Q: What surface of the target does this binder cover? The target is a ubiquitin-like domain-containing protein from Ochrophyta, and the binder is an 80-residue minibinder.

Target: MSMYVRLKRKSTTIFLHVEPSDNFQSIKQRAAPLLKTEPGQIGLFTSEDKARELVDLATVGDQEILNDQVLYMVLRKGGDSYEDVEIPMYTEYGGDEKEGR

Starting binder: SKEIAELALKVIREVIAEVAKEYGLGTEKANKLIAERAKKRLEELKKEGVPVQFYIEMMENLKKNPDNMKDMDKPRVILL

Modelled complex:
């Protein structure tokens, strides 16, 4: 059974084929050219609030990443800190849904 | 491989364009139809020896979760 994750940053989405044995360093190495940056500049998180960073040596399997899971991708701001994650759309008006597409 | 991923995305984008012309985009019906037609085309490539099984399985998953097909319709989509 093959597995992929969705790496999301701003308007970019990468559907990335992964194996449970892949570590996040290898994932960053694959994403870095697409972002025109170095792997060390990339942070990966399971949530928008950046509560849980996926560290380089951990694996997809060790972190219990699910098929089709969104991973939030951010870049360092020229230092040790990361940019803010782009937040998924919530409406403040009582849950208006997106109109058709 | 990068070449197979680019071919798969090309196929998916061609199907998106066809469905857009016929039904428009953004509906659950359109998203399911994109996934089904793209899967069929990728299955044809597989029969010809192109190693696209991963992308066939991706389309199967997106058919079951059609809202996630919206990510394929965005201008900055990349398959790897």
């Amino acid at each position: 059974m093959s597995m992929y994750v969705r790496l999301k940053r701003k308007s970019t989405t990468i559907f990335l084929h992964v194996e449970p044995s892949d570590n996040f360093q290898s994932i960053k190495q694959r994403a870095a050219p697409l972002l025109k940056t170095e792997p060390g500049q990339i942070g990966l998180f399971t949530s928008e609030d950046k509560a849980r960073e996926l560290v380089d040596l951990a694996t997809v399997g060790d972190q219990e990443i699910l098929n089709d899971q969104v991973l939030y991708m951010v870049l360092r701001k020229g230092g040790d800190s990361y940019e803010d994650v782009e937040i998924p759309m919530y409406t403040e008006y009582g849950g208006d849904e997106k109109e058709g597409r | 491989s990068k070449e197979i991923a680019e071919l798969a995305l090309k196929v998916i984008r061609e199907v998106i364009a066809e469905v857009a012309k016929e039904y428009g985009l953004g509906t659950e019906k359109a998203n399911k139809l994109i996934a089904e037609r793209a899967k069929k085309r990728l299955e044809e490539l597989k029969k010809e020896g192109v190693p696209v099984q991963f992308y066939i399985e991706m389309m199967e998953n997106l058919k079951k979760n059609p809202d996630n097909m919206k990510d394929m319709d965005k201008p900055r989509v990349i398959l790897l």

A: It covers an exposed strand edge, from target Thr13 to His17, and the adjoining face bearing target Tyr4, Arg6, Lys8 and Phe15. The binder's C-terminal strand pairs with the edge, while its third and fourth helices lie on the face. All structures and substitution effects here come from computational prediction, not measurement.

Q: Call the best design so far the parent sequence. Its Leu79, in the strand, rests on target Phe15. What does methionine do there?

A: The substitution is computed to be unfavorable. No reliable binding arrangement emerges, but branched leucine may fit the ring better than flexible methionine.

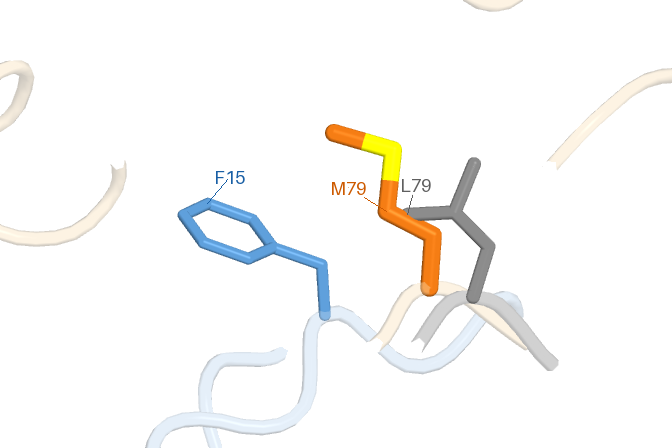
Methionine in place of binder Leu79 beside target Phe15, with the old side chain gray, the new one orange and target residues blue. These views use one predicted model apiece and draw its polar contacts as dashes; only those that persist from model to model count as bonds in the text.

Q: What about glutamine in place of binder Glu57, which hydrogen-bonds from the third helix to target Ser2, including its backbone?

A: That too is computed to be unfavorable, and the binder's placement becomes uncertain. The charged carboxylate may accept those hydrogen bonds better than a neutral amide.

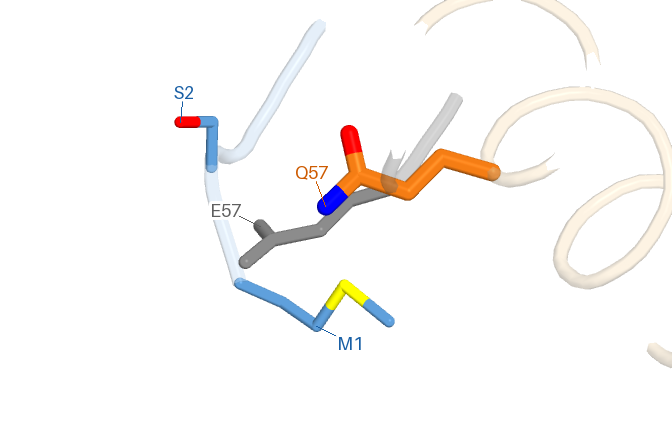
Glutamine in place of binder Glu57, with target Met1 and Ser2.

Q: The next trial gives the binder serine in place of Thr27, valine in place of Asn61 and glutamine in place of Lys74. What do the originals touch, and what happens?

A: Thr27, in a loop, has no stable target contact, Asn61 hydrogen-bonds to target Tyr4 and Asp68, and Lys74 sits near the similarly charged target Lys8. The combination is computed to be unfavorable. It yields no dependable complex, and no single substitution can be blamed.

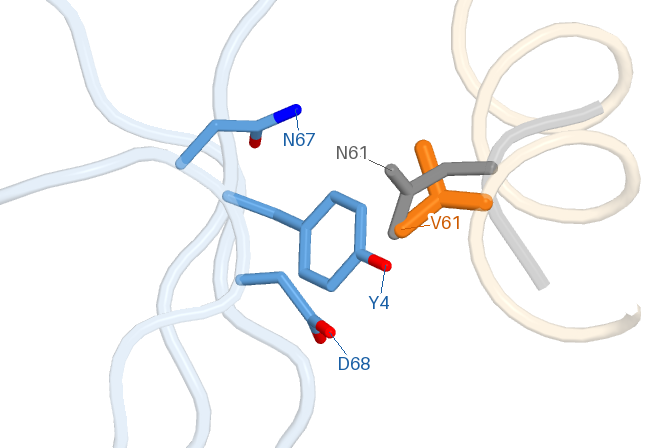
Valine in place of binder Asn61, with target Tyr4, Asn67 and Asp68.

Q: How does the binder fare with histidine in place of Phe54 and methionine in place of both Glu57 and Leu79?

A: Phe54 lies against target Ser2, Tyr4 and His17, while the other two meet target Ser2 and Phe15, respectively. This set is computed to be strongly unfavorable. The binding geometry is unresolved, though disturbing three contact points together plausibly costs more than disturbing one.

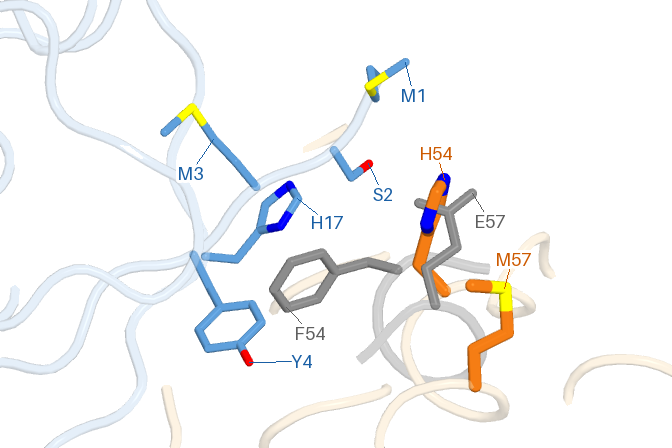
Histidine in place of binder Phe54 and methionine in place of Glu57, with target Ser2, Tyr4 and His17.

Q: Binder Asn68, on the fourth helix, hydrogen-bonds to target Arg6 and Asp68. What if tyrosine takes its place?

A: Tyrosine is computed to be unfavorable, with no trustworthy placement of the binder. Its ring may be too bulky to reproduce those short polar links. The starting design remains the parent sequence.

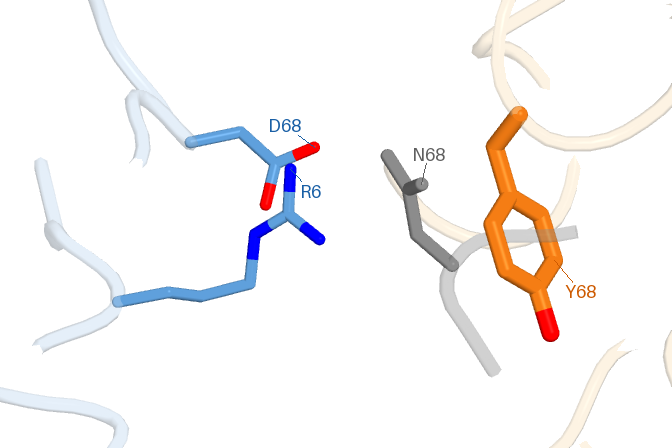
Tyrosine in place of binder Asn68, with target Arg6 and Asp68.

Q: Suppose the binder takes valine in place of Asn61, phenylalanine in place of Met72 and glutamine in place of Lys74?

A: Asn61 bonds to target Tyr4 and Asp68, Met72 touches target Phe15, and Lys74 neighbors target Lys8. Together the substitutions are computed to be favorable, and all enter the parent sequence.

Val61 now nestles against target Tyr4 and Asp68, Phe72 against target Phe15, and Gln74 against target Tyr90. Target Ser11 gains packing from binder Pro75 and a backbone hydrogen bond with binder Arg76. Aromatic packing and relief of charge repulsion may both help. The earlier trial with Val61 and Gln74 also changes binder Thr27, so it does not isolate the phenylalanine.

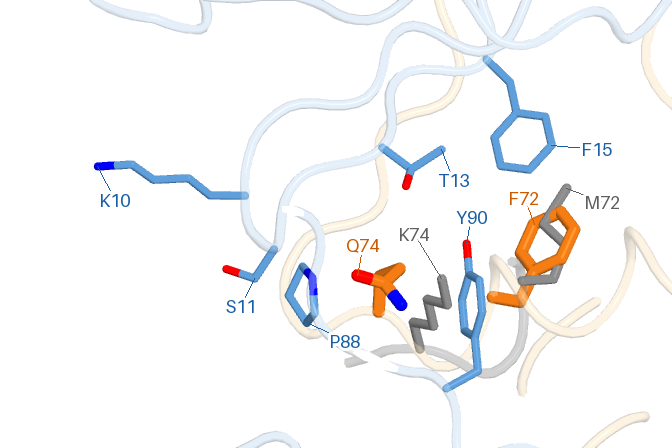
Glutamine in place of binder Lys74 and phenylalanine in place of Met72, with target Ser11, Phe15 and Tyr90.

Q: Binder Leu62, on the third helix, only grazes target Tyr4 and Asp68. How does phenylalanine do in its place?

A: It is computed to be unfavorable. The ring reaches target Phe15, but binder Asn68 loses its hydrogen bond to target Arg6, suggesting that the added bulk disturbs the neighboring polar contacts.

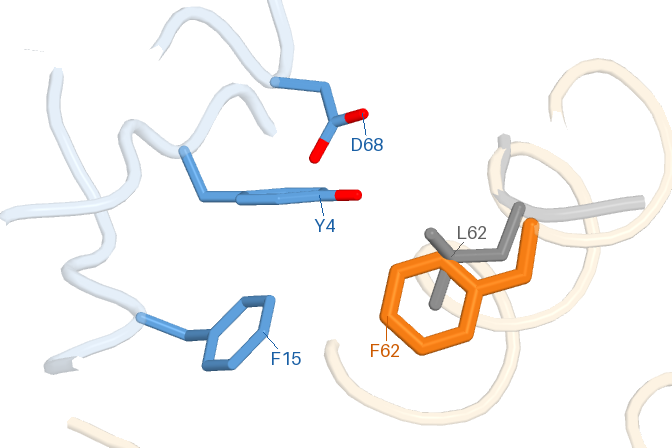
Phenylalanine in place of binder Leu62, with target Tyr4, Phe15 and Asp68.

Q: And leucine in place of binder Glu57, the hydrogen-bond partner of target Ser2?

A: This change is computed to be unfavorable. Leucine finds no lasting target contact, and its side chain cannot form hydrogen bonds, which probably explains the loss.

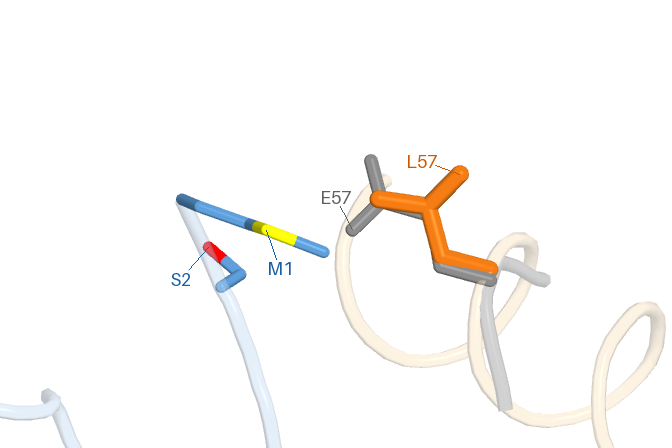
Leucine in place of binder Glu57, with target Met1 and Ser2.

Q: What comes of phenylalanine in place of binder Asp73, a fourth-helix residue that just brushes target Tyr93?

A: It is computed to be strongly favorable and joins the parent sequence. Binder Asp71 gains packing against target Lys8, yet Phe73 itself holds no consistent target contact. The contacts do not explain so large a gain.

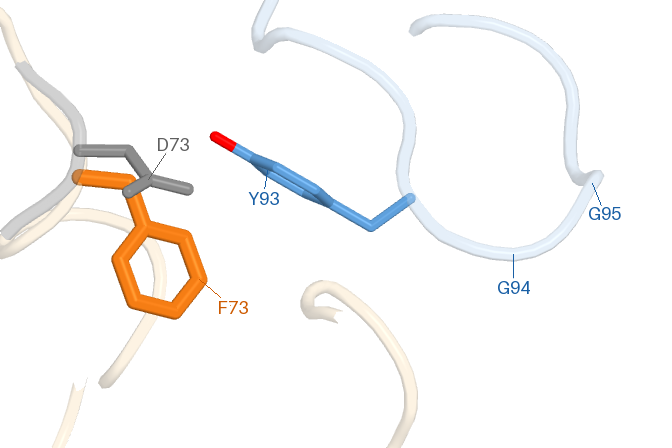
Phenylalanine in place of binder Asp73, with target Tyr93, Gly94 and Gly95.

Q: In the strand, binder Val77 leans on target Phe15. What does phenylalanine do in its place?

A: Here the ring is computed to be strongly unfavorable. It still touches target Phe15, but binder Arg76 loses its hydrogen bonds to the backbones of target Ser11 and Leu34. The larger side chain likely pushes the strand out of position.

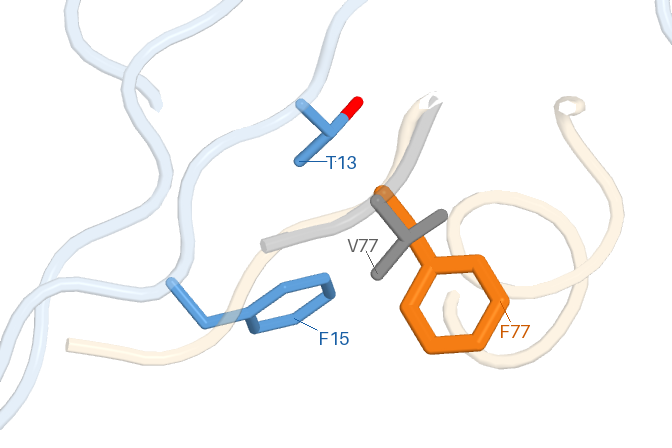
Phenylalanine in place of binder Val77, with target Thr13 and Phe15.

Q: Binder Leu80 contacts target Ile14 and Leu16 and pairs with the backbone of target Phe15 and His17. What about proline in its place?

A: Proline is computed to be strongly unfavorable. It touches target Phe15, Leu16 and His17 without those backbone bonds, probably because it lacks an amide hydrogen and suits strands poorly. Binder Glu57 also releases target Ser2, and binder Asp71 leaves target Phe15. New contacts from binder Asn68 to target Arg6 and binder Gln74 to target Ser11 do not compensate.

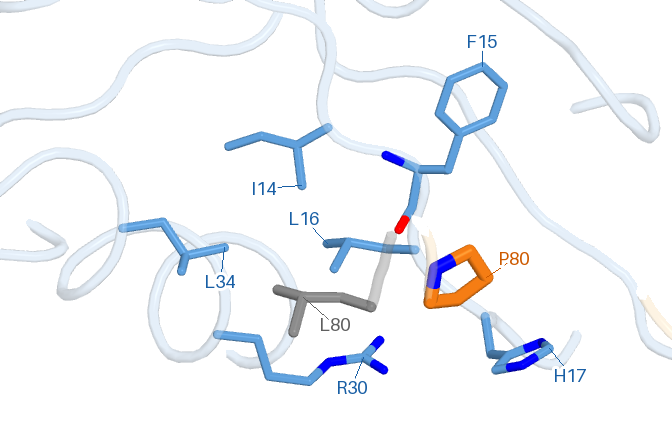
Proline in place of binder Leu80, with target Ile14, Phe15, Leu16 and His17.

Q: In the current parent sequence, Glu57 still bonds to target Ser2. How does leucine in its place fare now?

A: Again it is computed to be unfavorable. Leucine still makes no stable target contact, so the preference for those hydrogen bonds seems to hold in both backgrounds.

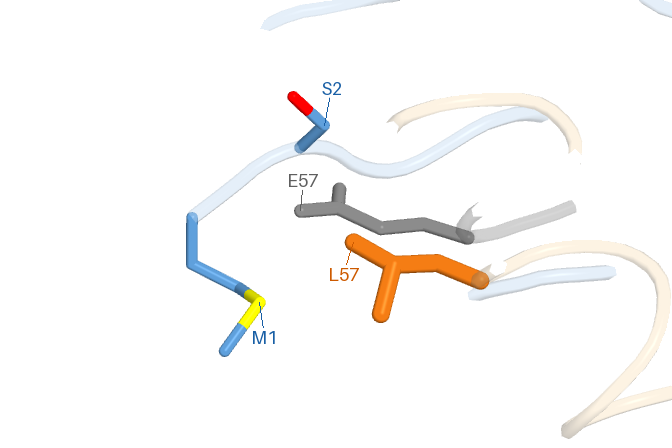
Leucine in place of binder Glu57, beside target Met1 and Ser2.

Q: What if the binder has alanine in place of Gly26, arginine in place of Met58 and methionine in place of Arg76?

A: Gly26, in a loop, has no regular target partner, and Met58 covers target Tyr4 and Phe15. Arg76 touches target Thr12 and bonds to the backbones of target Ser11, Thr13 and Leu34. The trial is computed to be strongly unfavorable, leaving no credible complex. Burying a charge against aromatic rings could be costly, as could losing the Arg76 side chain, but the effects cannot be separated.

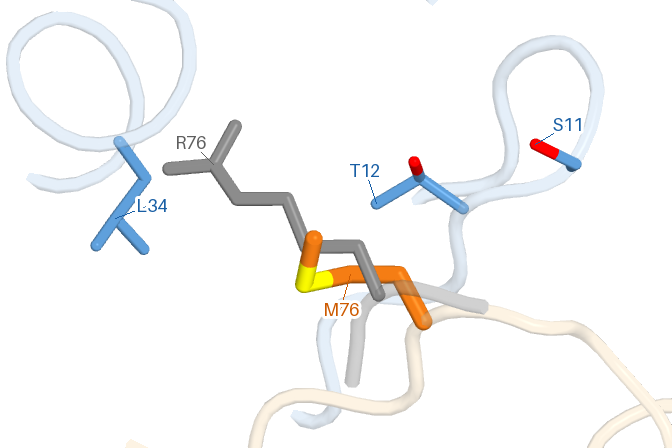
Methionine in place of binder Arg76, with target Ser11, Thr12 and Leu34.

Q: Binder Asp67, on the fourth helix, has no persistent target contact. What does asparagine do in its place?

A: Removing that charge is computed to be unfavorable. Asparagine has no such contact either, so the interface offers no explanation.

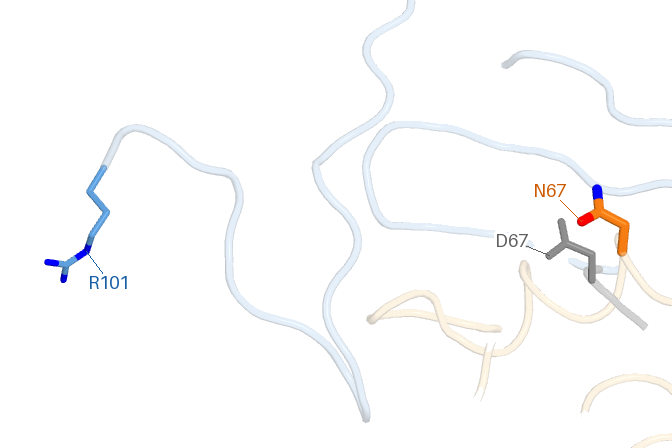
Asparagine in place of binder Asp67, with target Arg101.

Q: And leucine in place of binder Asn31, on the second helix, also without a persistent target contact?

A: This one is computed to be favorable and is kept in the parent sequence. Leu31 does not engage the target, but binder Phe73 now settles against target Tyr93. The benefit may be indirect, through the binder's own packing.

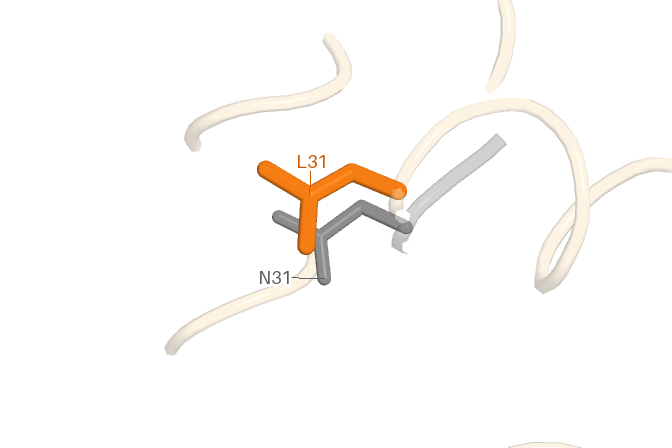
Leucine in place of binder Asn31, with no target residue near enough to draw.

Q: How does the binder's strand take asparagine in place of Arg76 and valine in place of both Ile78 and Leu80?

A: All three originals pair with the target strand. Arg76 also bonds to target Leu34, Ile78 contacts target Ile14 and Leu34, and Leu80 contacts target Ile14, Leu16 and Arg30. The set is computed to be unfavorable.

Most backbone pairing survives, but Asn76 lacks the bonds to target Ser11 and Leu34, neither valine reaches target Ile14, and Val80 misses target Arg30. Binder Gln74 also loses its packing with target Tyr90. Collectively, the shorter side chains seem to cover too little.

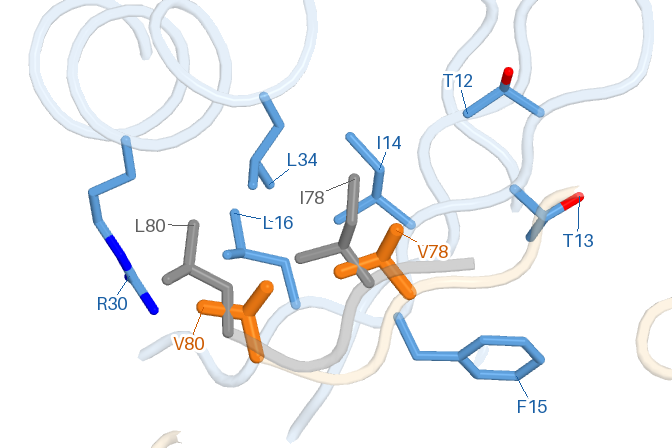
Valine in place of binder Leu80 and Ile78, with target Ile14, Leu16, Arg30 and Leu34.

Q: Binder Gln74, in a loop, both touches and hydrogen-bonds to target Tyr90. What about leucine in its place?

A: The swap is computed to be unfavorable. Leucine loses target Tyr90 and only skims target Lys8, Ser11 and Thr13, suggesting that a neutral polar side chain suits this spot.

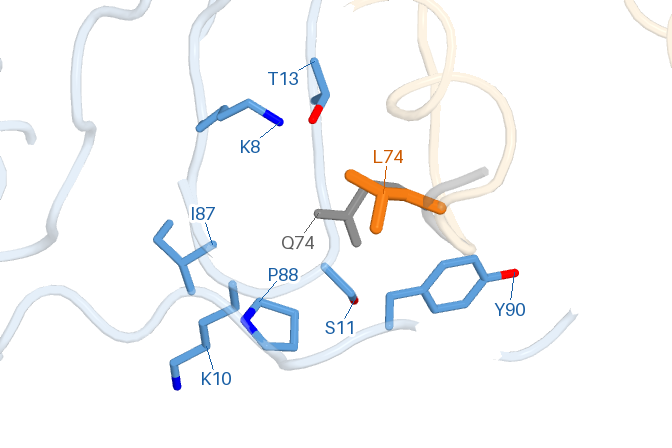
Leucine in place of binder Gln74, with target Lys8, Ser11, Thr13 and Tyr90.

Q: Which design comes out best overall?

A: The one carrying Leu31, Val61, Phe72, Phe73 and Gln74. It is computed to be far more favorable than the start, with a confidently predicted interface.

Final binder: SKEIAELALKVIREVIAEVAKEYGLGTEKALKLIAERAKKRLEELKKEGVPVQFYIEMMEVLKKNPDNMKDFFQPRVILL

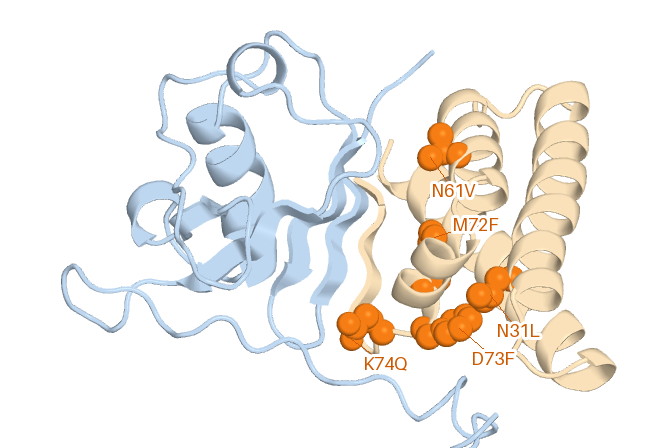
The final complex, with the target pale blue, the binder pale orange and side chains that differ from the start as orange spheres.

Q: So what does this target want from a binder?

A: The predictions favor a strand, binder Arg76 to Leu80, whose backbone pairs with target Ser11, Thr13, Phe15 and His17. It carries compact Val77 and branched Leu79 against target Phe15, and hydrophobic side chains at 78 and 80 long enough to reach target Ile14.

On the helices, they favor nonpolar binder Phe54, Met58, Val61 and Phe72 over the patch formed by target Tyr4 and Phe15. Polar partners surround it: binder Glu57 for target Ser2, binder Asn68 for target Asp68, binder Asp71 for salt bridges with target Arg6 and Lys8, and binder Gln74 for target Tyr90. Binder Phe73, by target Tyr93, and binder Leu31 are also favored, for less certain reasons.

In the binder, the predictions disfavor proline in the paired strand, aromatic bulk at 62, 68 or 77, and trading the hydrogen bonds at 57 or 74 for hydrophobic side chains.